# Designing a two-helix binder for a bacterial deacylase

The target is a Cys-tRNA(Pro)/Cys-tRNA(Cys) deacylase from Sphingobacterium, an enzyme of a family that removes cysteine wrongly attached to tRNA. The sequence used here may be one domain of it.

Target sequence: MKTNAARILDHLQITYTIKEYEINDRHQSATDVAEILKIRPESIYKTLVLTGQKDQYLVAIIPGNAQVNLKKLAFISGNKKCEMLAMKDLQQVTGYIRGGCSPIGMKKAFPTYIEEIATLEDKIIISAGKKGYQIMLKPDDLSKATKGIFADISDSL

## The site and the starting binder

The binder is a 64-residue miniprotein whose two helices do most of the work. Its site on the target mixes charge and grease. Acidic residues (E42, E115, E116, E121, D122, D140, D152) sit close to hydrophobic ones (I117, L120, F150, L157), with two basic residues, R40 and K72, among them.

Starting binder: MDDDRREDIERRIADRLIRDFRELLDDGRDDGDAGREDLRQLVFLMLRLAERLRASRRRRDRAA

In silico complex, binder last:
């Protein structure tokens, strides 16, 4: 099965792997998915959507076991303040539902920031845009596909 | 990504990891499972960074 994110990667001639996992009725965090797939939790990345003063919406891609640092994100993005988007608005803004939000193939292009720790990984894992499906790809290719900028945007350990 | 850009990123990461490691050592009387997981993650990232810096040096040496 090809998701919209996967079709975009195909058009860009980017190599990726699809990983499938079993979904259930409860919310499954990025670290829950890492456990199911038997991967290091540091290599699975979550996609967060935020609102800003200058940019109405912006995207942060950070390790699943990390927290976004709103001050660092505001600084690097040129916003005076950033806040997490309310989950009820996610689908309207991105076209994706909670638990299936890919940074690739949103309804509109939003400024996108990728936690630069990602550059230390050979490959990272993101949502494929459908619950139960993940995409594994090189961090540089994620940057290409999203026009995302690598930056320091996560809290310290 | 070009080599100069990558080198800048890797230097910033090194500074962050060194700072995080020093903070962990200063706080390091807390030996709970969370503290051990943080240490494991830091060591792993530092080893990855060392590998990347070594590879970057080899590319520069070949280009010179």
């Amino acid at each position: 099965m090809k998701t919209n994110a996967a079709r975009i990667l195909d058009h860009l001639q980017i190599t990726y792997t699809i990983k499938e996992y079993e979904i259930n009725d409860r919310h499954q965090s990025a670290t829950d998915v890492a456990e199911i797939l038997k991967i290091r939790p540091e290599s699975i990345y979550k996609t967060l959507v935020l609102t800003g003063q200058k940019d109405q919406y912006l995207v942060a891609i950070i390790p699943g076991n990390a927290q976004v640092n709103l001050k660092k994100l505001a600084f690097i993005s040129g916003n005076k303040k950033c806040e997490m988007l309310a989950m009820k608005d996610l689908q309207q803004v991105t076209g994706y539902i909670r638990g299936g939000c890919s940074p690739i193939g949103m309804k509109k292009a939003f400024p996108t920031y990728i936690e630069e720790i990602a550059t230390l990984e050979d490959k990272i894992i993101i949502s494929a845009g459908k619950k139960g499906y993940q995409i594994m790809l090189k961090p540089d290719d994620l940057s290409k596909a999203t026009k995302g900028i690598f930056a320091d945007i996560s809290d310290s350990l | 990504m070009d080599d100069d850009r990558r080198e800048d990123i890797e230097r910033r990461i090194a500074d962050r990891l060194i700072r995080d490691f020093r903070e962990l050592l200063d706080d390091g009387r807390d030996d709970g499972d969370a503290g051990r997981e943080d240490l494991r993650q830091l060591v792993f990232l530092m080893l990855r960074l060392a590998e990347r810096l070594r590879a970057s040096r080899r590319r520069r040496d070949r280009a010179a």

In the starting model, helix 1 of the binder sets R6 against the target's D140, R12 against E116, and R16 against E115, E116 and D152. Between them, I9 and I13 cover E116, I117, T119 and L120. Helix 2 adds L42, L45 and L49, which lie against L157, I117 and L120, while R48 and R52 reach the loop around E121.

Everything here, structures and rankings alike, is computed from predicted interfaces; nothing has been measured in a lab. Each mutant below is compared with the parent, the best design so far.

## The N-terminus and the edges of the helices

The first mutant combines M1F, D20T, F44Y and R48S. It ranks far lower than the parent, which stays in place. F1 keeps the contacts M1 had with the target's D140 and F150. T20 swaps S156 for L157, and Y44 gains hydrogen bonds to R40 and E121 of the target. S48 loses its salt bridge with E121 and now only grazes L120. The contacts don't account for so large a drop, and four changes at once leave no single culprit.

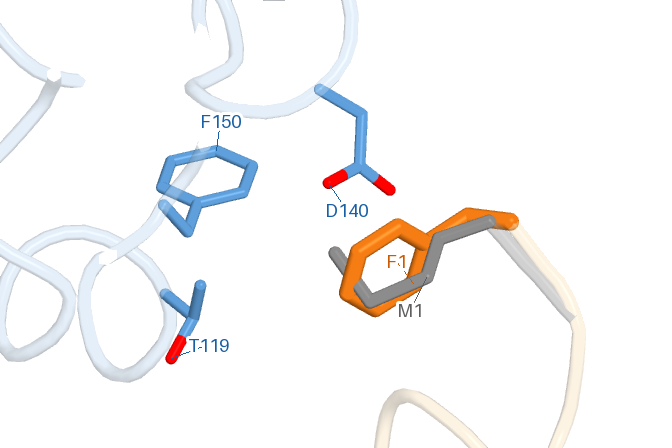
M1F, with the old side chain in gray, the new one in orange, and target residues T119, D140 and F150 in blue. The close-ups each come from a single predicted structure, whose polar contacts are dashed; only those that persist from model to model count as bonds in the text.

Next come I9V, D20M, F21Y and R52K, made together. This mutant ranks level with the parent, so nothing is carried forward. V9 still touches T119 but loses E116, and M20 gives up S156. Position 21 has no steady target contact before or after. K52 stays against L120 without the hydrogen bonds R52 made to the backbone of L120 and E121. Gains and losses may cancel here, but the group can't show which mutation does what.

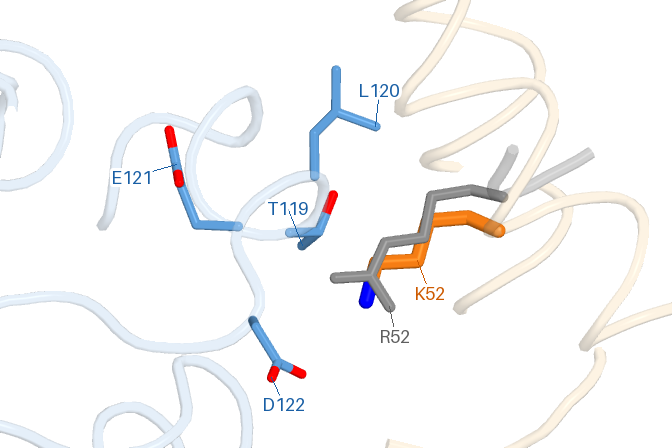
R52K, shown with target residues T119, L120, E121 and D122.

## R16, in the middle of helix 1

R16G changes a single residue, and the mutant ranks far lower. The parent is kept. In the parent, R16 forms salt bridges with E115, E116 and D152 of the target and also lies against I117, at the price of sitting near the like-charged K72. Glycine has no side chain to replace any of that, which probably explains the fall. The model no longer places the binder with confidence, so new contacts can't be read.

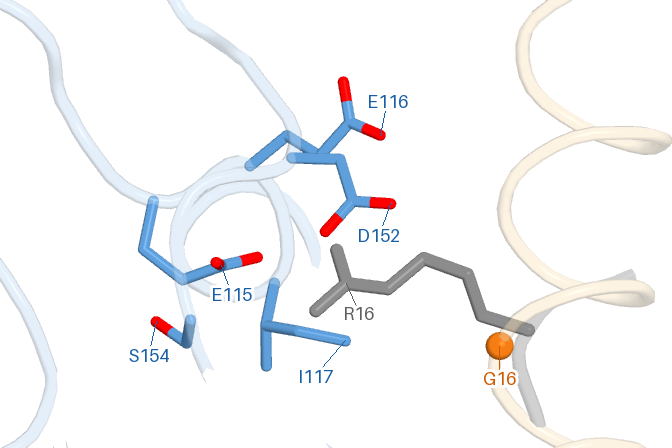
R16G, laid onto the parent's pose, with target residues E115, E116, I117, D152 and S154.

## The helix 2 face over L120

I9K, L42V, R48W and L49M form the next mutant, which ranks far lower; the parent remains. I9 had rested on E116 and T119, L42 on L157, and L49 on L120, while R48 held E121 and the backbone of L120. The predicted placement is too uncertain to say what replaces them. Three of the four mutations alter greasy contacts and the fourth removes a charge, so the loss may be shared, and none can be singled out.

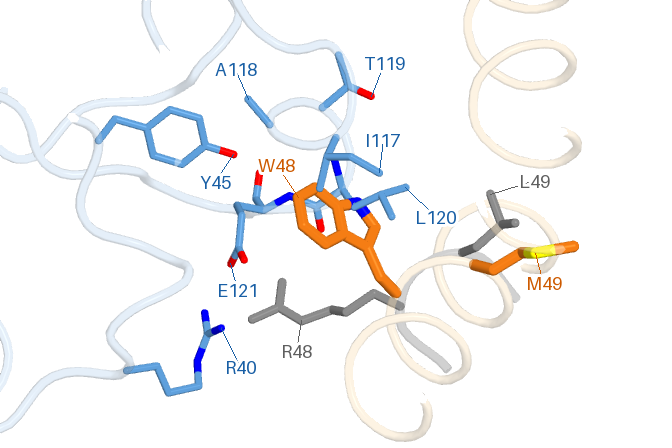
R48W and L49M, laid onto the parent's pose, near target residues R40, L120 and E121.

R48S is then tried alone. It ranks about the same as the parent and isn't carried forward. The arginine's salt bridge with E121 disappears, but so does its uneasy closeness to the target's R40. S48 keeps a hydrogen bond to the backbone of L120, and R52 picks up one to the backbone of T119. A lost attraction offset by a relieved repulsion would fit this result. It also suggests that R48S alone wasn't what sank the first mutant.

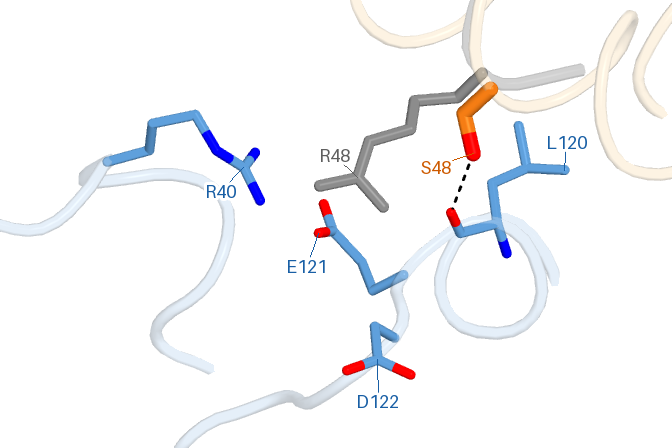
R48S, with target residues R40, L120, E121 and D122.

Another group brings R12M, L17P, E37Y and L45V. It ranks far lower, and the parent stands. R12 had paired with E116, L45 had covered I117 and L120, L17 had brushed I117, and E37 had sat near the like-charged E42. None of the replacements can be placed reliably. Proline in the middle of a helix tends to break it, so L17P is a plausible contributor, though the group doesn't prove it.

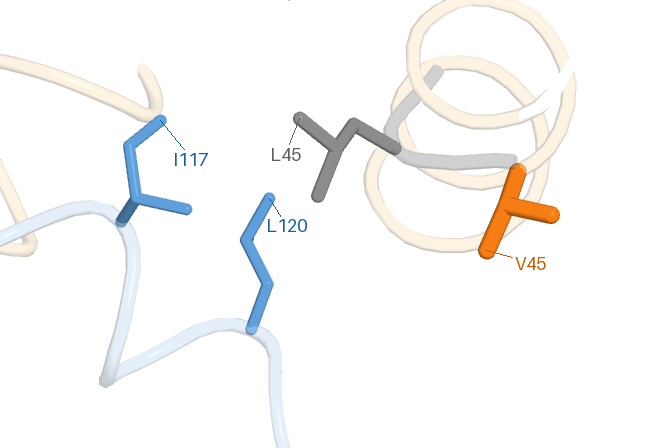
L45V, laid onto the parent's pose, with target residues I117 and L120.

## R16 again, beside E115, E116 and D152

R16H puts a smaller, often uncharged ring where the arginine was. The mutant ranks far lower, and the parent is retained. Histidine is shorter than arginine and carries a weaker positive charge at neutral pH, so it probably can't stand in for the salt bridges to E115, E116 and D152. As with glycine, the model finds no placement it trusts, and what H16 touches stays unknown.

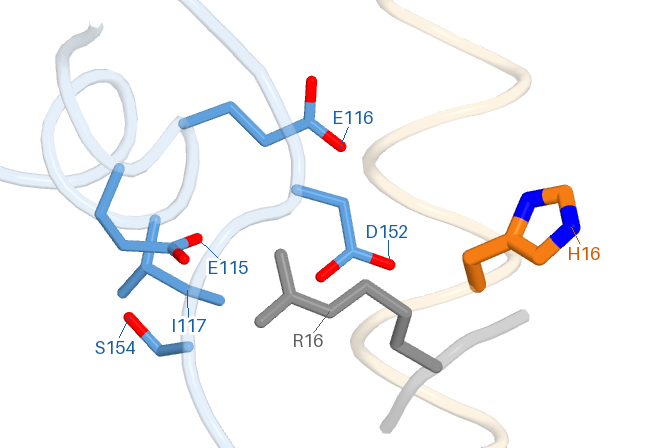
R16H, laid onto the parent's pose, with target residues E115, E116, I117, D152 and S154.

## Position 52, at the end of the interface

R52K, seen earlier within a group, now stands alone. It ranks higher than the parent and becomes the new one. On paper the lysine does less: it still lies against L120, but the arginine's hydrogen bonds to the backbone of L120 and E121 are gone. The listed contacts therefore don't explain the gain. What can be said is that the positive charge survives, close to the target's acidic E121 and D122.

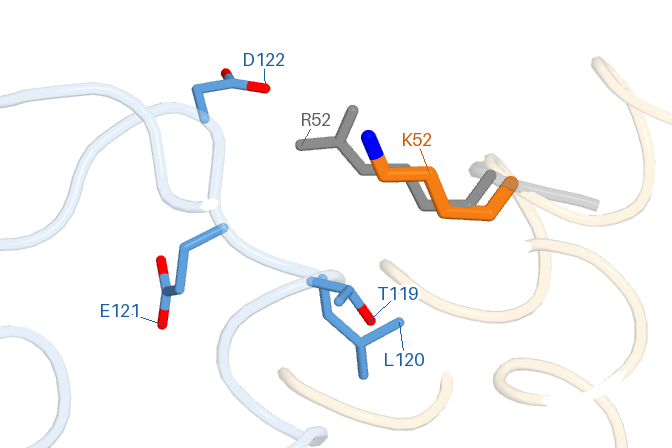
R52K on its own, with target residues T119, L120, E121 and D122.

## Helix 2 beside E42 and L157

L42I moves one methyl group, leaving size and greasiness nearly unchanged. The mutant ranks lower, so K52 is kept and I42 is not. I42 still rests on L157 as L42 did, but the neighboring Q41 loses its contact with the target's E42. The different shape of isoleucine may disturb the fit nearby, since the direct contact survives.

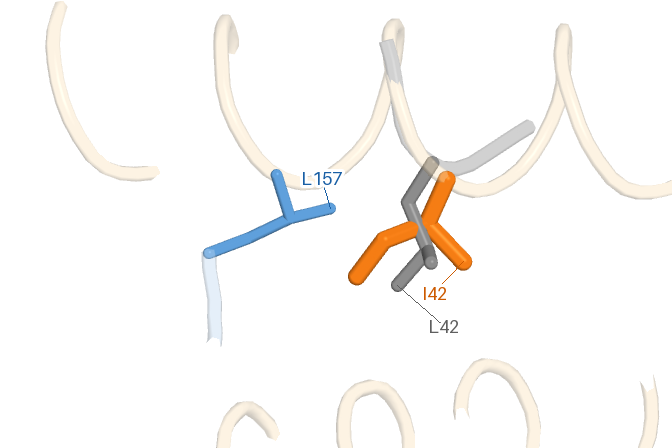
L42I, with target residue L157.

R6G, R16N, L49W and K52Q are combined next. This mutant ranks far lower, and the parent is unchanged. Two salt-bridging arginines are lost: R6, paired with D140, and R16, paired with E115, E116 and D152. L49 and K52 had both been lying against L120. The new pose isn't reliable enough to read. Asparagine is uncharged and short, so R16N would be expected to hurt, as the single changes at 16 did, but the other three could add to the damage.

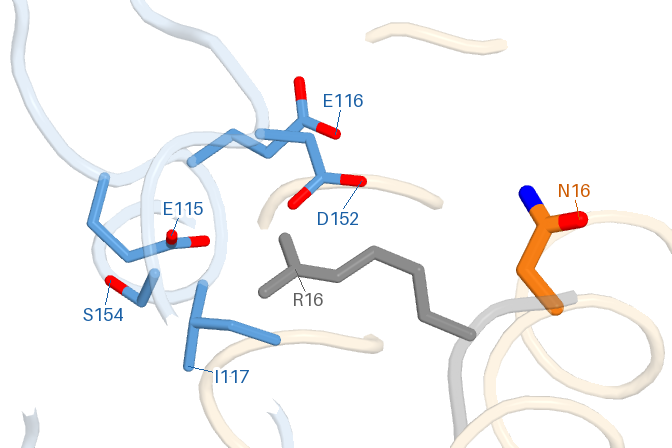
R16N, laid onto the parent's pose, with target residues E115, E116, I117, D152 and S154.

With Q41K, a neutral side chain gives way to a positive one near the target's E42. The mutant ranks about the same, and the parent keeps Q41. The glutamine had touched E42 and hydrogen-bonded to N65; K41 leaves both and settles against L157 instead. Meanwhile K52 gains a salt bridge with D122. One set of contacts seems to be traded for another of similar worth.

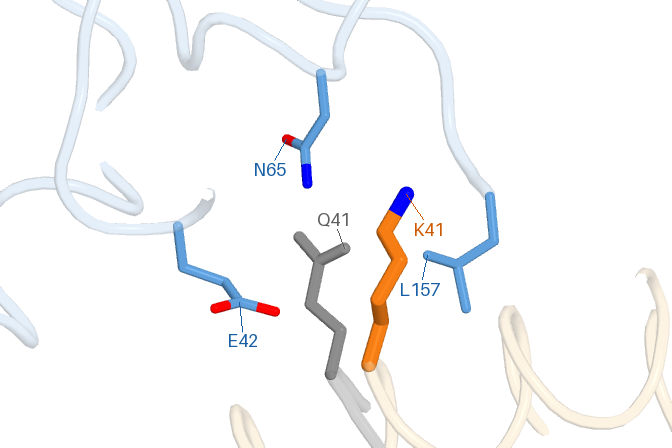
Q41K, with target residues E42, N65 and L157.

## Helix 1, from the outer face to T119

E10L replaces an acid that has no steady contact with the target. It ranks level with the parent and isn't adopted. L10 only grazes T119 and L120. Elsewhere, D20 gains a hydrogen bond to S156 and K52 a salt bridge with D122, while the binder's R40 loses its salt bridge with E42, Q41 its hydrogen bond to N65, and L45 its contact with I117. These shifts plausibly balance out.

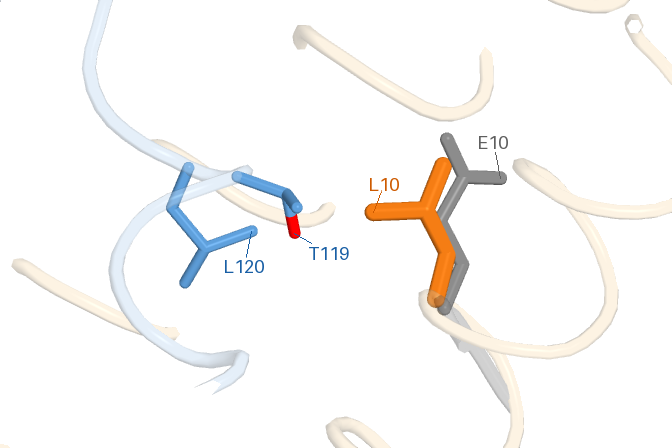
E10L, with target residues T119 and L120.

The next mutant carries A14E, E23V, L25M and E51V. It ranks higher, and all four mutations pass into the new parent. Yet none of the new residues has a steady contact with the target, and of the old ones only E23 came close, brushing S156. The interface contacts therefore don't explain the gain. It may come from within the binder itself, but the group doesn't show which mutation matters.

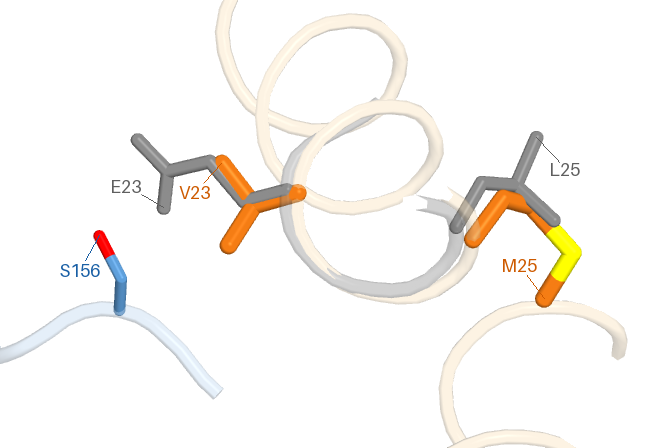
E23V and L25M, with target residue S156.

I9L swaps one greasy residue for another of equal size. The mutant ranks far lower, and I9 stays. L9 actually touches more, reaching T119 as well as E116. Around it, though, I13 lets go of I117, and Q41 loses both E42 and N65. Leucine branches farther from the backbone than isoleucine, so a changed shape probably upsets the neighbors. That also fits the earlier I9V, similar in shape to isoleucine, which sat in a group that held level.

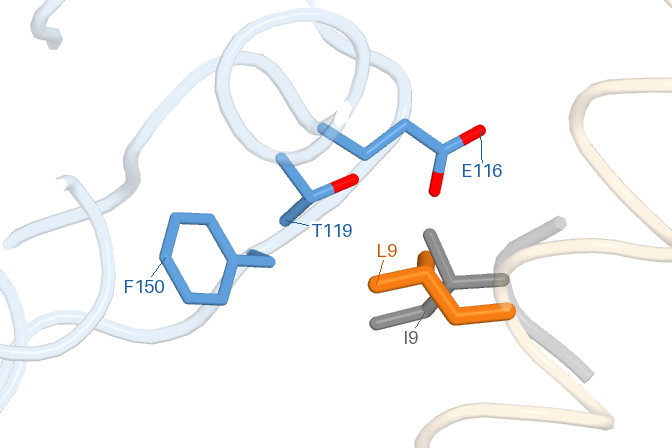
I9L, with target residues E116, T119 and F150.

## Both helices at the core

L17F, R40Y, R48K and L49F arrive together. The mutant ranks far lower, and the parent holds. F17 now rests on I117, and F49 stays on L120. Y40 loses the salt bridge that the binder's R40 made with E42, while K48 leaves D122 and the backbone of L120 to pair with E42 itself. The whole binder shifts, and Q41 drops E42 and N65. Two bulkier rings may push the helices out of place, though the other changes could share the blame.

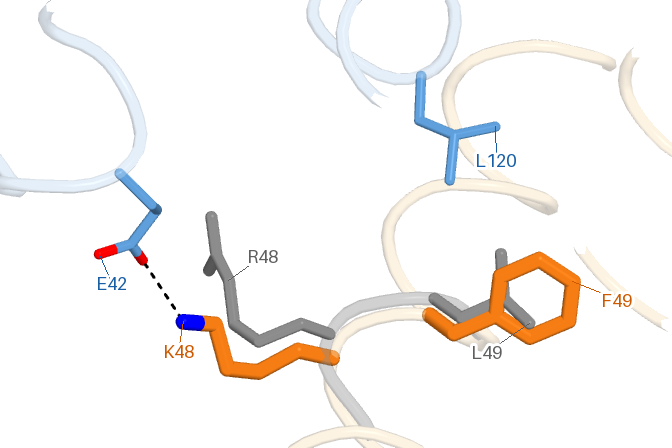
R48K and L49F, with the old binder laid onto the new pose, near target residues E42 and L120.

The last mutant has I13K, D20E, E37I and L42K. It ranks far lower, leaving the parent as it was. I13 had covered E116, I117 and L120, and L42 had rested on L157. None of the four new residues keeps a steady target contact, and the binder takes up a different pose. Placing charged lysines where greasy side chains met I117, L120 and L157 is a likely reason, but D20E and E37I came along too.

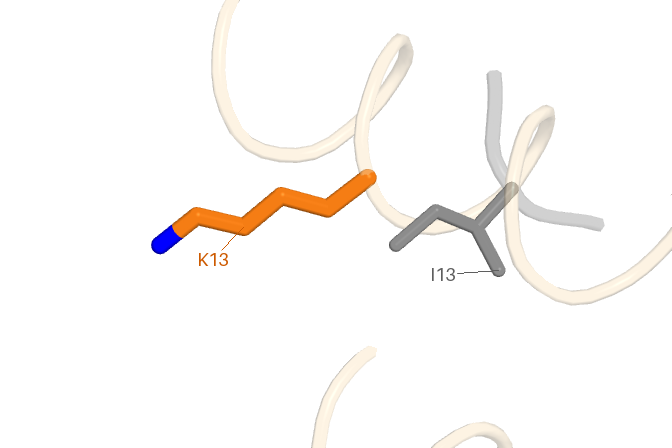
I13K, with the old binder laid onto the new pose and no target residue close enough to be drawn.

## The final complex

The best design is the parent that survives to the end: the starting binder with A14E, E23V, L25M, E51V and R52K. It ranks far higher than the start, and its predicted interface is confident.

Final binder: MDDDRREDIERRIEDRLIRDFRVLMDDGRDDGDAGREDLRQLVFLMLRLAVKLRASRRRRDRAA

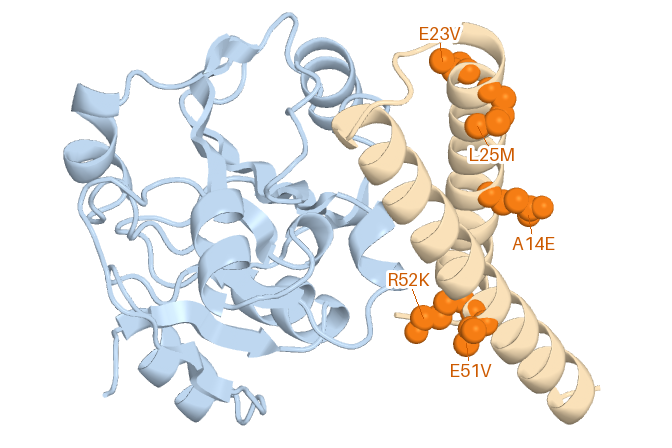
The whole final complex, with the target in pale blue, the binder in pale orange, and the side chains that differ from the start as orange spheres.

## What this target wants from a binder

The predictions favor a long, positively charged side chain at position 16, facing E115, E116 and D152. This is the clearest lesson: glycine and histidine each fail alone, and asparagine fails within a group. R6 and R12 make similar pairings with D140 and E116, and are sensibly kept, but they were only changed alongside other residues.

Between those charges, the site favors greasy side chains of the right shape. Position 9 prefers isoleucine to leucine, and position 42 prefers leucine to isoleucine, so matching greasiness isn't enough. I13, L45 and L49 cover I117 and L120. Changes there all came in groups that fell far, which argues for caution without proving that each is essential. Lysine at 13 or 42, proline at 17 and bulky rings at 17 or 49 are best avoided on the same tentative grounds.

The rim is more forgiving. Serine at 48 and lysine at 41 hold level when tried alone, as does leucine at 10. At 52, lysine is favored over arginine, for reasons the contacts don't reveal. Finally, the gain from the group at 14, 23, 25 and 51 suggests looking beyond the interface too: residues that hardly touch the target can still matter to the predicted outcome.